# Mutating a nanobody against a macro domain

A histidine, able both to pack with its ring and to form hydrogen bonds, sits on a helix of the target, a macro domain-containing protein. This helix and nearby loops bearing aromatic residues made up the site considered here.

Target sequence: MSAKRDIFVFGSNLAGRHGGGAARFALDNHGAVYGQGIGLQGNSYGIPTKDFYIETLPLDIIEDHVCSFKAFARQHDELTFYVTPIGCGLAGYKRPQIRPMFADMPSNCRFAETWDEAD

Starting nanobody: EVQLVESGGGVVQPGGSLRLSCAASGFSISDYVMYWYRQAAGIERELIAAITLSGYASYVDSVKGRFTISRDNSENTMYLQMNSLRAEDTGLYYCATALASRSSSGYNYWGQGTLVTVSS

Predicted structure:
Amino acid sequence: MSAKRDIFVFGSNLAGRHGGGAARFALDNHGAVYGQGIGLQGNSYGIPTKDFYIETLPLDIIEDHVCSFKAFARQHDELTFYVTPIGCGLAGYKRPQIRPMFADMPSNCRFAETWDEAD
Amino acid sequence: EVQLVESGGGVVQPGGSLRLSCAASGFSISDYVMYWYRQAAGIERELIAAITLSGYASYVDSVKGRFTISRDNSENTMYLQMNSLRAEDTGLYYCATALASRSSSGYNYWGQGTLVTVSS
């Protein structure tokens, strides 16, 4: 467990303006890169839930980004991914709307404790 | 081996057009979100356009209406059509996808890119 690199998976906007919530936490603590909205950055991974202007993406578009994340995770079994409830903060979706997108996620992915919080 | 190769850059006058290509090999782009980034001198790379596996395109405002991202899954190639080019569009343009990440620092894999220079 401790030998693998731990990756904090957070909901982002496409512009990579990591100004609050999980995105700011990733910037401050996990090496997220300001200006990068998608993908692996430091010990974090951005899944867009908002567009370039902080407007919420439709669920089916978020799911496309989640599918891309899962494909990445399958290719990188040397990494462990801790997935937060992306899209459930200021983007305004509820955990039951988002959680099914992560069905069948690779064994190197785990749900972060923040999934246990109420919507 | 997974590779992304950018091409189509060049020197163009303001108001001109260029079409960039991103040829993928070693995987099928049909299953992945594909992106274009650009990097001007002295500035961090910025994501400017993305196209999802279902074809939904997103753009930063500075290029919206002027640039069009597209994909041709049968040719395993993504494109960026750039019209009405401006001096501030000058920079190195990279394509990317989550699968093509090989960065030792945790970033997606970045090839050499293709240089676009807009000068009068």
């Amino acid at each position: 467990m401790s030998a693998k690199r731990d990756i904090f998976v957070f909901g982002s906007n496409l512009a990579g303006r990591h100004g609050g919530g999980a995105a700011r936490f990733a910037l401050d603590n996990h090496g997220a890169v300001y200006g990068q909205g998608i993908g692996l950055q430091g010990n974090s991974y951005g899944i867009p839930t908002k567009d370039f202007y902080i407007e919420t993406l439709p669920l089916d578009i978020i799911e496309d980004h989640v599918c891309s994340f899962k494909a990445f995770a399958r290719q990188h079994d040397e990494l462990t991914f801790y997935v937060t409830p992306i899209g459930c903060g200021l983007a305004g979706y509820k955990r039951p709307q988002i959680r099914p997108m992560f069905a069948d996620m690779p064994s190197n992915c785990r749900f972060a404790e923040t999934w246990d919080e109420a919507d | 081996e997974v590779q992304l190769v950018e091409s189509g850059g060049g020197v163009v006058q303001p108001g001109g057009s260029l079409r960039l290509s991103c040829a993928a090999s070693g995987f099928s782009i049909s299953d992945y979100v594909m992106y274009w980034y650009r990097q001007a001198a002295g500035i961090e790379r910025e994501l400017i356009a993305a196209i999802t596996l279902s074809g939904y395109a997103s753009y930063v405002d500075s290029v919206k209406g002027r640039f069009t991202i597209s994909r041709d899954n049968s040719e395993n190639t993504m494109y960026l059509q750039m019209n009405s080019l401006r001096a501030e569009d000058t920079g190195l343009y990279y394509c990317a996808t989550a699968l093509a990440s090989r960065s030792s620092s945790g970033y997606n894999y970045w090839g050499q890119g293709t240089l676009v220079t807009v000068s009068s």

All structures and binding effects described here, however plausible, were computed rather than measured. Residues are numbered sequentially along each chain, not by an antibody scheme.

Initially, the nanobody's CDR1 and CDR2 lay along the target helix from Ile61 to Ala71, CDR3 reached target Phe72 and Gln75, and the framework met target Leu14, Ile38, Phe52 and Tyr53. Each design mutated the best nanobody so far, termed the parent sequence.

## Threonine 52 to serine, serine 54 to glycine

Upon mutation to Ser52 and Gly54, the complex was predicted to form far less readily. Both original residues had hydrogen-bonded to target Asp64, and Thr52 also packed against it. The variant had no reliable placement. Weaker anchoring at this acid was a plausible cause, though neither mutation was isolated.

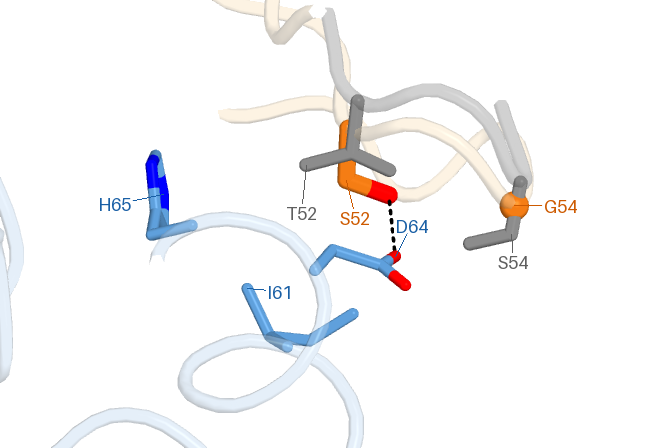
Threonine 52 to serine and serine 54 to glycine beside target Ile61, Asp64 and His65, with old side chains gray, new ones orange and target residues blue. In every panel, a dashed line is a polar contact in that particular model; the text follows the consensus of the predictions, so the two can differ.

## Tyrosine 56 to threonine

The Thr56 variant's predicted affinity sank far below the parent's. Tyr56 had rested against target Ile61, and no convincing complex emerged without it. Threonine was probably too short to cover that hydrophobic side chain.

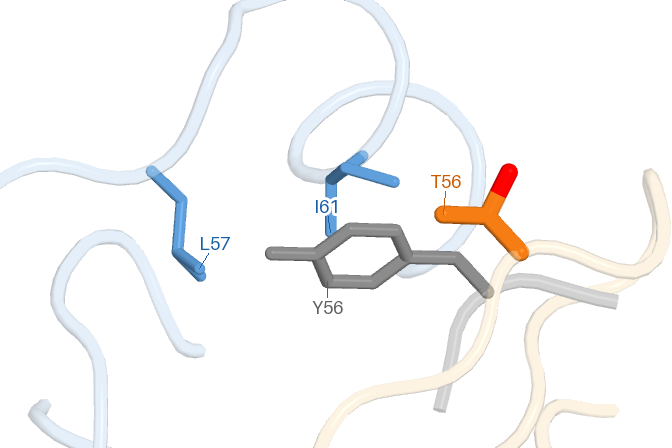
Tyrosine 56 to threonine beside target Leu57 and Ile61.

## Tyrosine 32 to phenylalanine, leucine 53 to glutamine, alanine 98 to leucine

Where Phe32, Gln53 and Leu98 were introduced, computed affinity fell steeply. The original residues had contacted target Ala71, Asp64 and Phe72, respectively. Added polarity at 53 or bulk at 98 may have disturbed this packing, but the variant's position was too uncertain to tell.

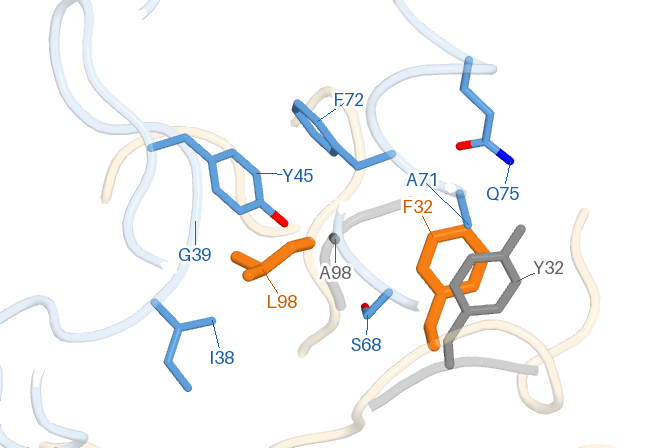
Alanine 98 to leucine and tyrosine 32 to phenylalanine near target Ser68, Ala71 and Phe72.

## Threonine 52 to valine, tyrosine 107 to lysine

With Val52 and Lys107, the complex was expected to form less readily. Valine resembles threonine in shape but cannot supply its hydrogen bond to target Asp64, which may have mattered. Tyr107 had made no consistent contact, yet without a dependable model its replacement could not be excluded as a cause.

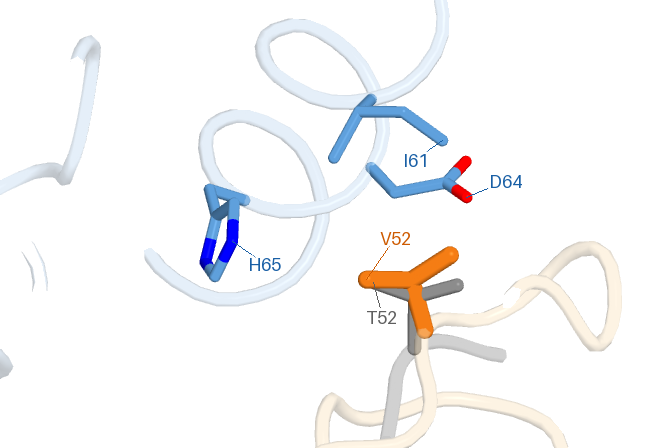
Threonine 52 to valine beside target Ile61, Asp64 and His65.

## Serine 103 to glycine

The Gly103 variant's predicted affinity rose above the parent's. Ser103 had lacked a steady partner, and glycine only grazed target Arg5 and Glu78. Elsewhere, however, Ala100 gained packing against target Phe72 and a backbone hydrogen bond to target His76, while Thr52 reached target His65. Packing of Val33, Leu47 and Ala98 on target Ser68, Ile38 and Phe72, respectively, was lost. Glycine's backbone freedom probably let CDR3 settle more favorably. This design became the parent sequence.

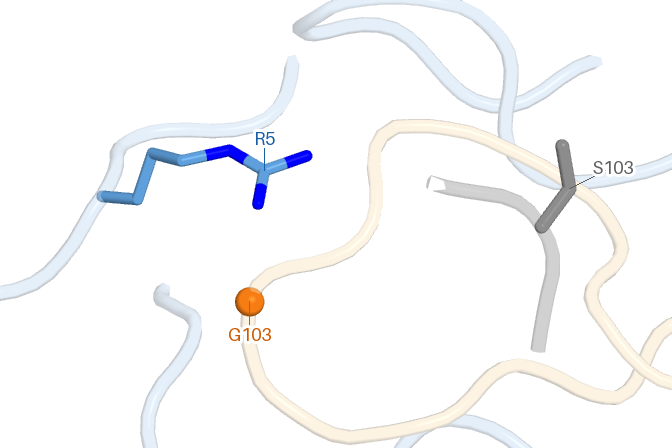
Serine 103 to glycine near target Arg5, with the old binder superimposed on the new pose.

## Aspartate 31 to glutamine, alanine 100 to serine

Where Gln31 and Ser100 were introduced, modelled affinity dropped. Position 31 remained peripheral. Ser100 hydrogen-bonded to target His76 but lacked alanine's packing on target Phe72, and a salt bridge from Arg102 to target Asp77 disappeared. The polar contact apparently did not repay these losses.

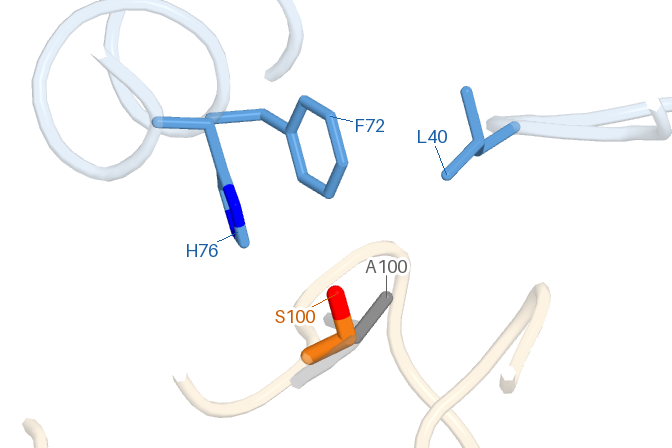
Alanine 100 to serine beside target Leu40, Phe72 and His76.

## Aspartate 31 to glutamine, tyrosine 32 to phenylalanine, alanine 100 to serine

Upon mutation to Gln31, Phe32 and Ser100, the complex was predicted to form less readily. Position 31 still only skimmed the helix, and Phe32 met target Ala71 as tyrosine had. Ser100 kept the backbone hydrogen bond to target His76, leaving lost packing on target Phe72 as the most visible candidate explanation.

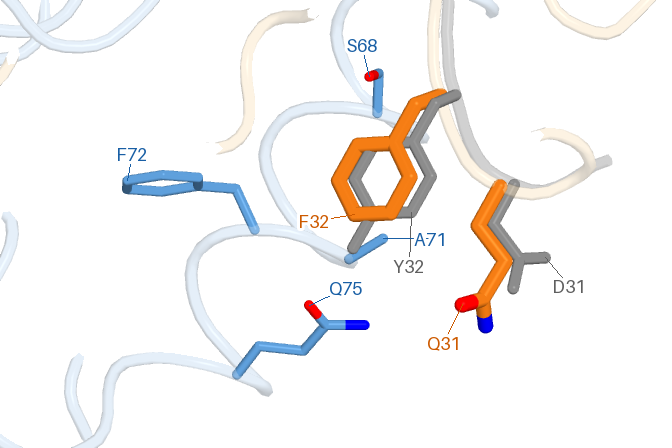
Tyrosine 32 to phenylalanine and aspartate 31 to glutamine near target Ser68, Ala71, Phe72 and Gln75.

## Tyrosine 59 to leucine

The Leu59 variant's predicted affinity stayed about level with the parent's. Tyrosine had brushed target Phe52 and Tyr53, and leucine brushed only the former, suggesting that the ring contributed little. Leu47 gained contact with target Leu14, while Thr52 lost contact with target His65. The parent sequence was retained.

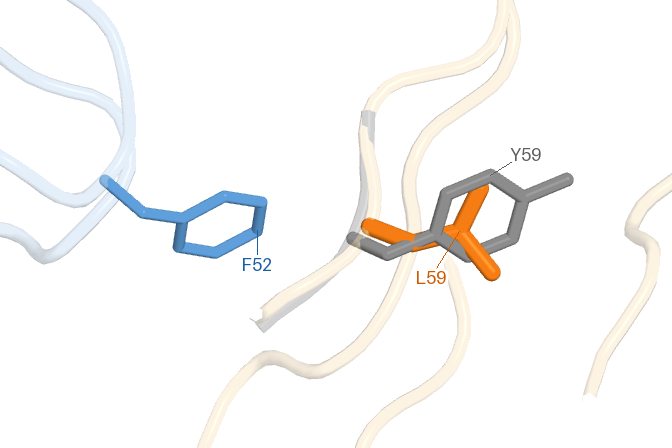
Tyrosine 59 to leucine beside target Phe52.

## Tyrosine 32 to phenylalanine, valine 33 to glutamine

Where Phe32 and Gln33 were introduced, computed affinity fell sharply. Tyr32 had contacted target Ala71, while Val33 packed against target His65 and made a backbone hydrogen bond to target Ser68. The variant could not be placed reliably, perhaps because a long polar side chain fitted poorly so close to the helix.

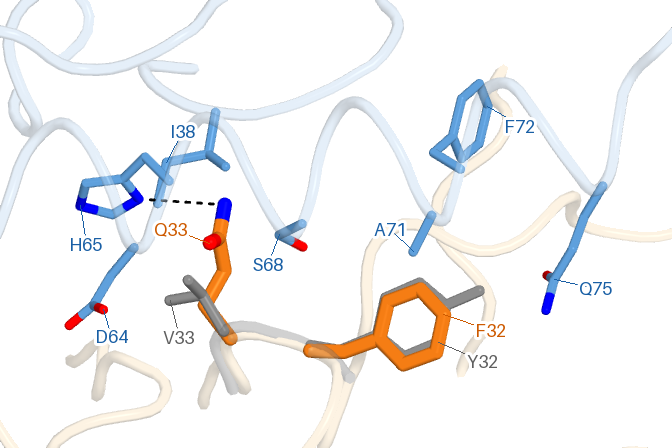
Valine 33 to glutamine and tyrosine 32 to phenylalanine near target His65, Ser68 and Ala71.

## Tyrosine 32 to phenylalanine, leucine 53 to proline

With Phe32 and Pro53, the complex was expected to form less readily. Phe32 extended its packing from target Ala71 to Phe72 and Gln75, but Pro53 scarcely reached target Asp64, against which leucine had lain. Arg102 lost its salt bridge to target Asp77, and Ser104 its backbone hydrogen bond to target Arg5. Proline's rigid backbone may have distorted CDR2.

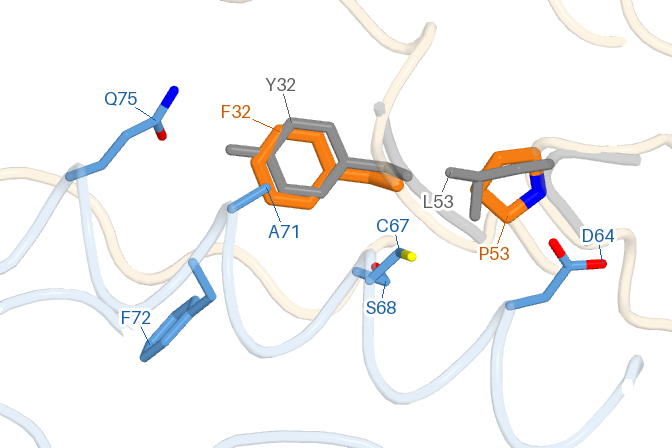
Tyrosine 32 to phenylalanine and leucine 53 to proline near target Asp64, Ala71, Phe72 and Gln75.

## Alanine 100 to serine

The Ser100 variant's predicted affinity sank below the parent's. Alanine's packing on target Phe72 and backbone hydrogen bond to target His76 gave way to glancing contacts, and the Arg102 salt bridge was again lost. This single mutation suggested that, in this parent, a plain methyl group suited the aromatic surface better than a hydroxyl did.

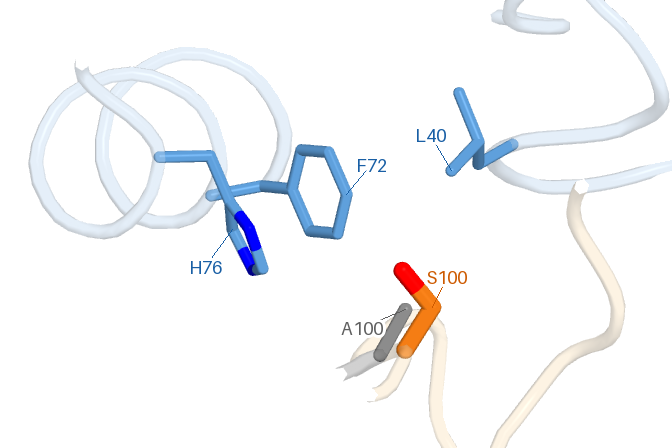
Alanine 100 to serine near target Leu40, Phe72 and His76.

## Tyrosine 56 to asparagine, glycine 103 to alanine

Where Asn56 and Ala103 were introduced, modelled affinity dropped greatly, and no trustworthy arrangement emerged. Asparagine removed the ring that had covered target Ile61, while alanine presumably restricted CDR3 near target Arg5 and Glu78. Either could have been responsible.

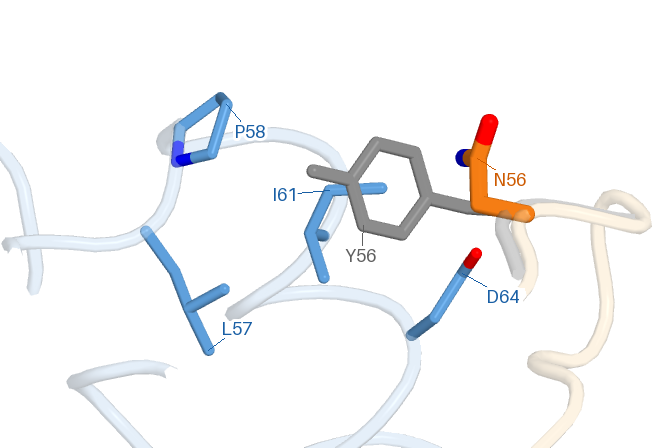
Tyrosine 56 to asparagine beside target Leu57, Pro58, Ile61 and Asp64.

## Serine 58 to aspartate, tyrosine 107 to lysine

Upon mutation to Asp58 and Lys107, the complex was predicted to form less readily. Asp58 kept serine's contact with target Phe52 and added target Leu14, but brought its negative charge near target Asp51. Lys107 gave up light contacts with target Gln36 and Leu40. Ala100 also lost its packing on target Phe72, and Ser104 its bond to target Arg5. Possible repulsion could not be separated from loosening of CDR3.

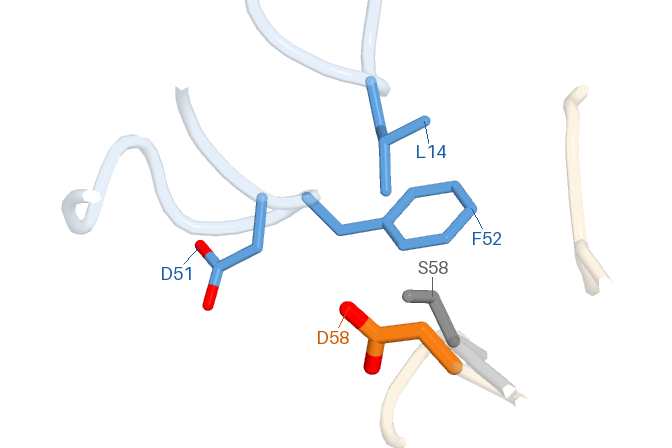
Serine 58 to aspartate beside target Leu14, Asp51 and Phe52.

## Threonine 52 to tyrosine, serine 58 to methionine

The predicted affinity of the variant carrying Tyr52 and Met58 rose above the parent's. Tyr52 spanned target Ile61, Asp64 and His65, hydrogen-bonding to the histidine instead of the aspartate. Met58 exchanged target Phe52 for target Leu14, Asp51 and Leu57.

Tyr35 also gained packing and a hydrogen bond with target His65. Val33 shifted from that histidine to target Asp64 and lost its bond to target Ser68, and Ser54 no longer bonded to the aspartate. Broader coverage by the larger side chains probably outweighed these losses, although neither could be credited alone. This design became the parent sequence.

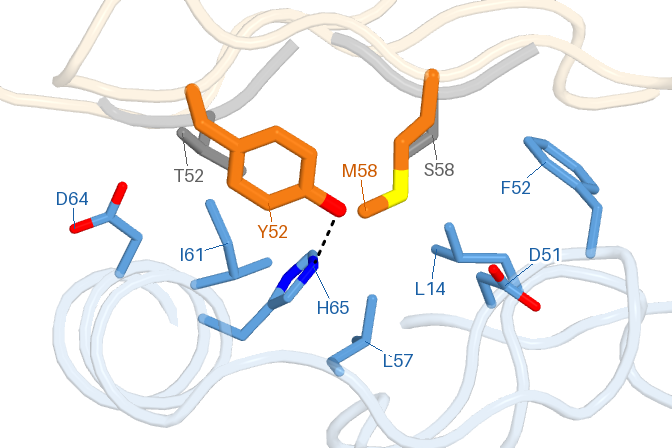
Threonine 52 to tyrosine and serine 58 to methionine near target Leu14, Asp51, Leu57, Ile61, Asp64 and His65.

## Tyrosine 52 to phenylalanine, alanine 98 to tyrosine

Where Phe52 and Tyr98 were introduced, computed affinity fell far below the parent's. Phenylalanine lacks the hydroxyl available for bonding to target His65, and tyrosine may have been too large where Ala98 met target Ser68. With the binding geometry unresolved, both explanations remained open.

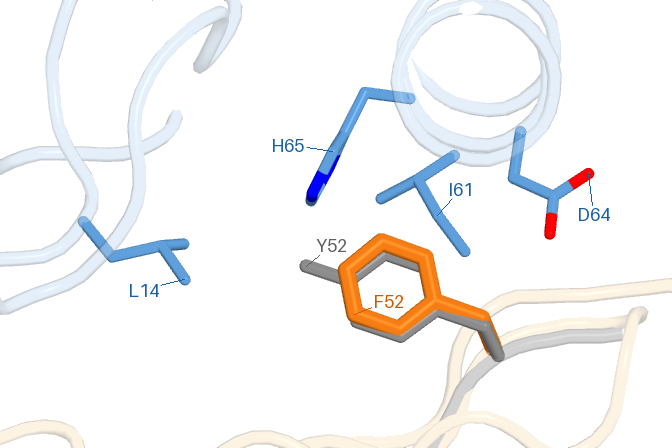
Tyrosine 52 to phenylalanine near target Ile61, Asp64 and His65, with the variant superimposed on the earlier design's pose.

## Tyrosine 32 to phenylalanine, methionine 58 to aspartate, alanine 100 to serine

Upon mutation to Phe32, Asp58 and Ser100, the complex was predicted to form more readily. Phe32 packed against target Ala71, which Tyr32 only grazed in this parent. Asp58 kept contact with target Leu14 and traded target Leu57 and Asp51 for Phe52, with the like charge of that aspartate still close. Ser100 made no steady contact, but Ala100 had already become marginal, so its replacement may have cost little.

The contacts did not clearly explain the gain. All three new residues had appeared in less favorable designs, suggesting that their effects depended on the surrounding sequence. The mutations were kept.

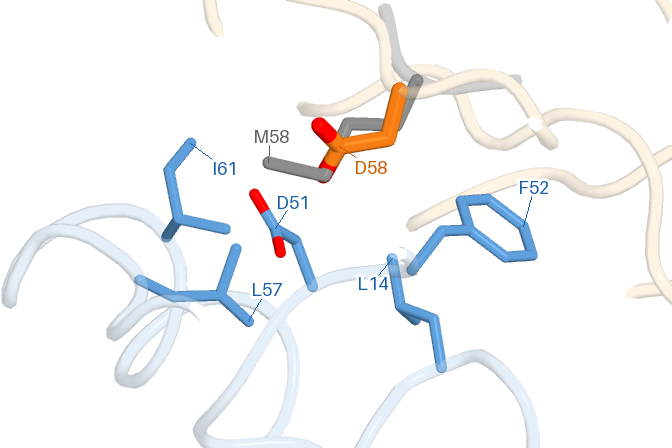
Methionine 58 to aspartate beside target Leu14, Asp51, Phe52 and Leu57.

## What the predictions favored

This last design was the best overall, with predicted binding far better than at the start. It carried tyrosine 32 to phenylalanine, threonine 52 to tyrosine, serine 58 to aspartate, alanine 100 to serine and serine 103 to glycine.

Final nanobody: EVQLVESGGGVVQPGGSLRLSCAASGFSISDFVMYWYRQAAGIERELIAAIYLSGYADYVDSVKGRFTISRDNSENTMYLQMNSLRAEDTGLYYCATALSSRGSSGYNYWGQGTLVTVSS

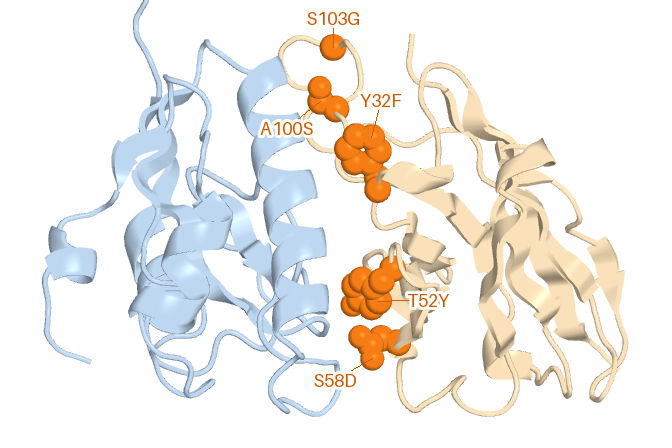
The final complex, with the target pale blue, the binder pale orange and side chains that differ from the start as orange spheres.

The predictions favored a binder that covered the target helix with aromatic side chains: Tyr35 and Tyr52 packing and hydrogen-bonding at target His65, Tyr56 over target Ile61, and a ring at 32 against target Ala71. Aliphatic Val33 and Leu53 lay against target Asp64, and small Ala98 against target Ser68. Framework Leu47 and Val60 supplied hydrophobic contact with target Phe52, while Asp61 hydrogen-bonded to target Tyr53. Glycine was preferred at 103, probably for flexibility.

The predictions argued against shortening Tyr56 and, less certainly because the mutations came in combinations, against removing hydrogen-bonding capacity at 52, adding bulk at 98, or placing glutamine at 33 or 53 or proline at 53. Preferences at 58 and 100 appeared to depend on context, so a residue disfavored in one parent sequence could merit another test in the next.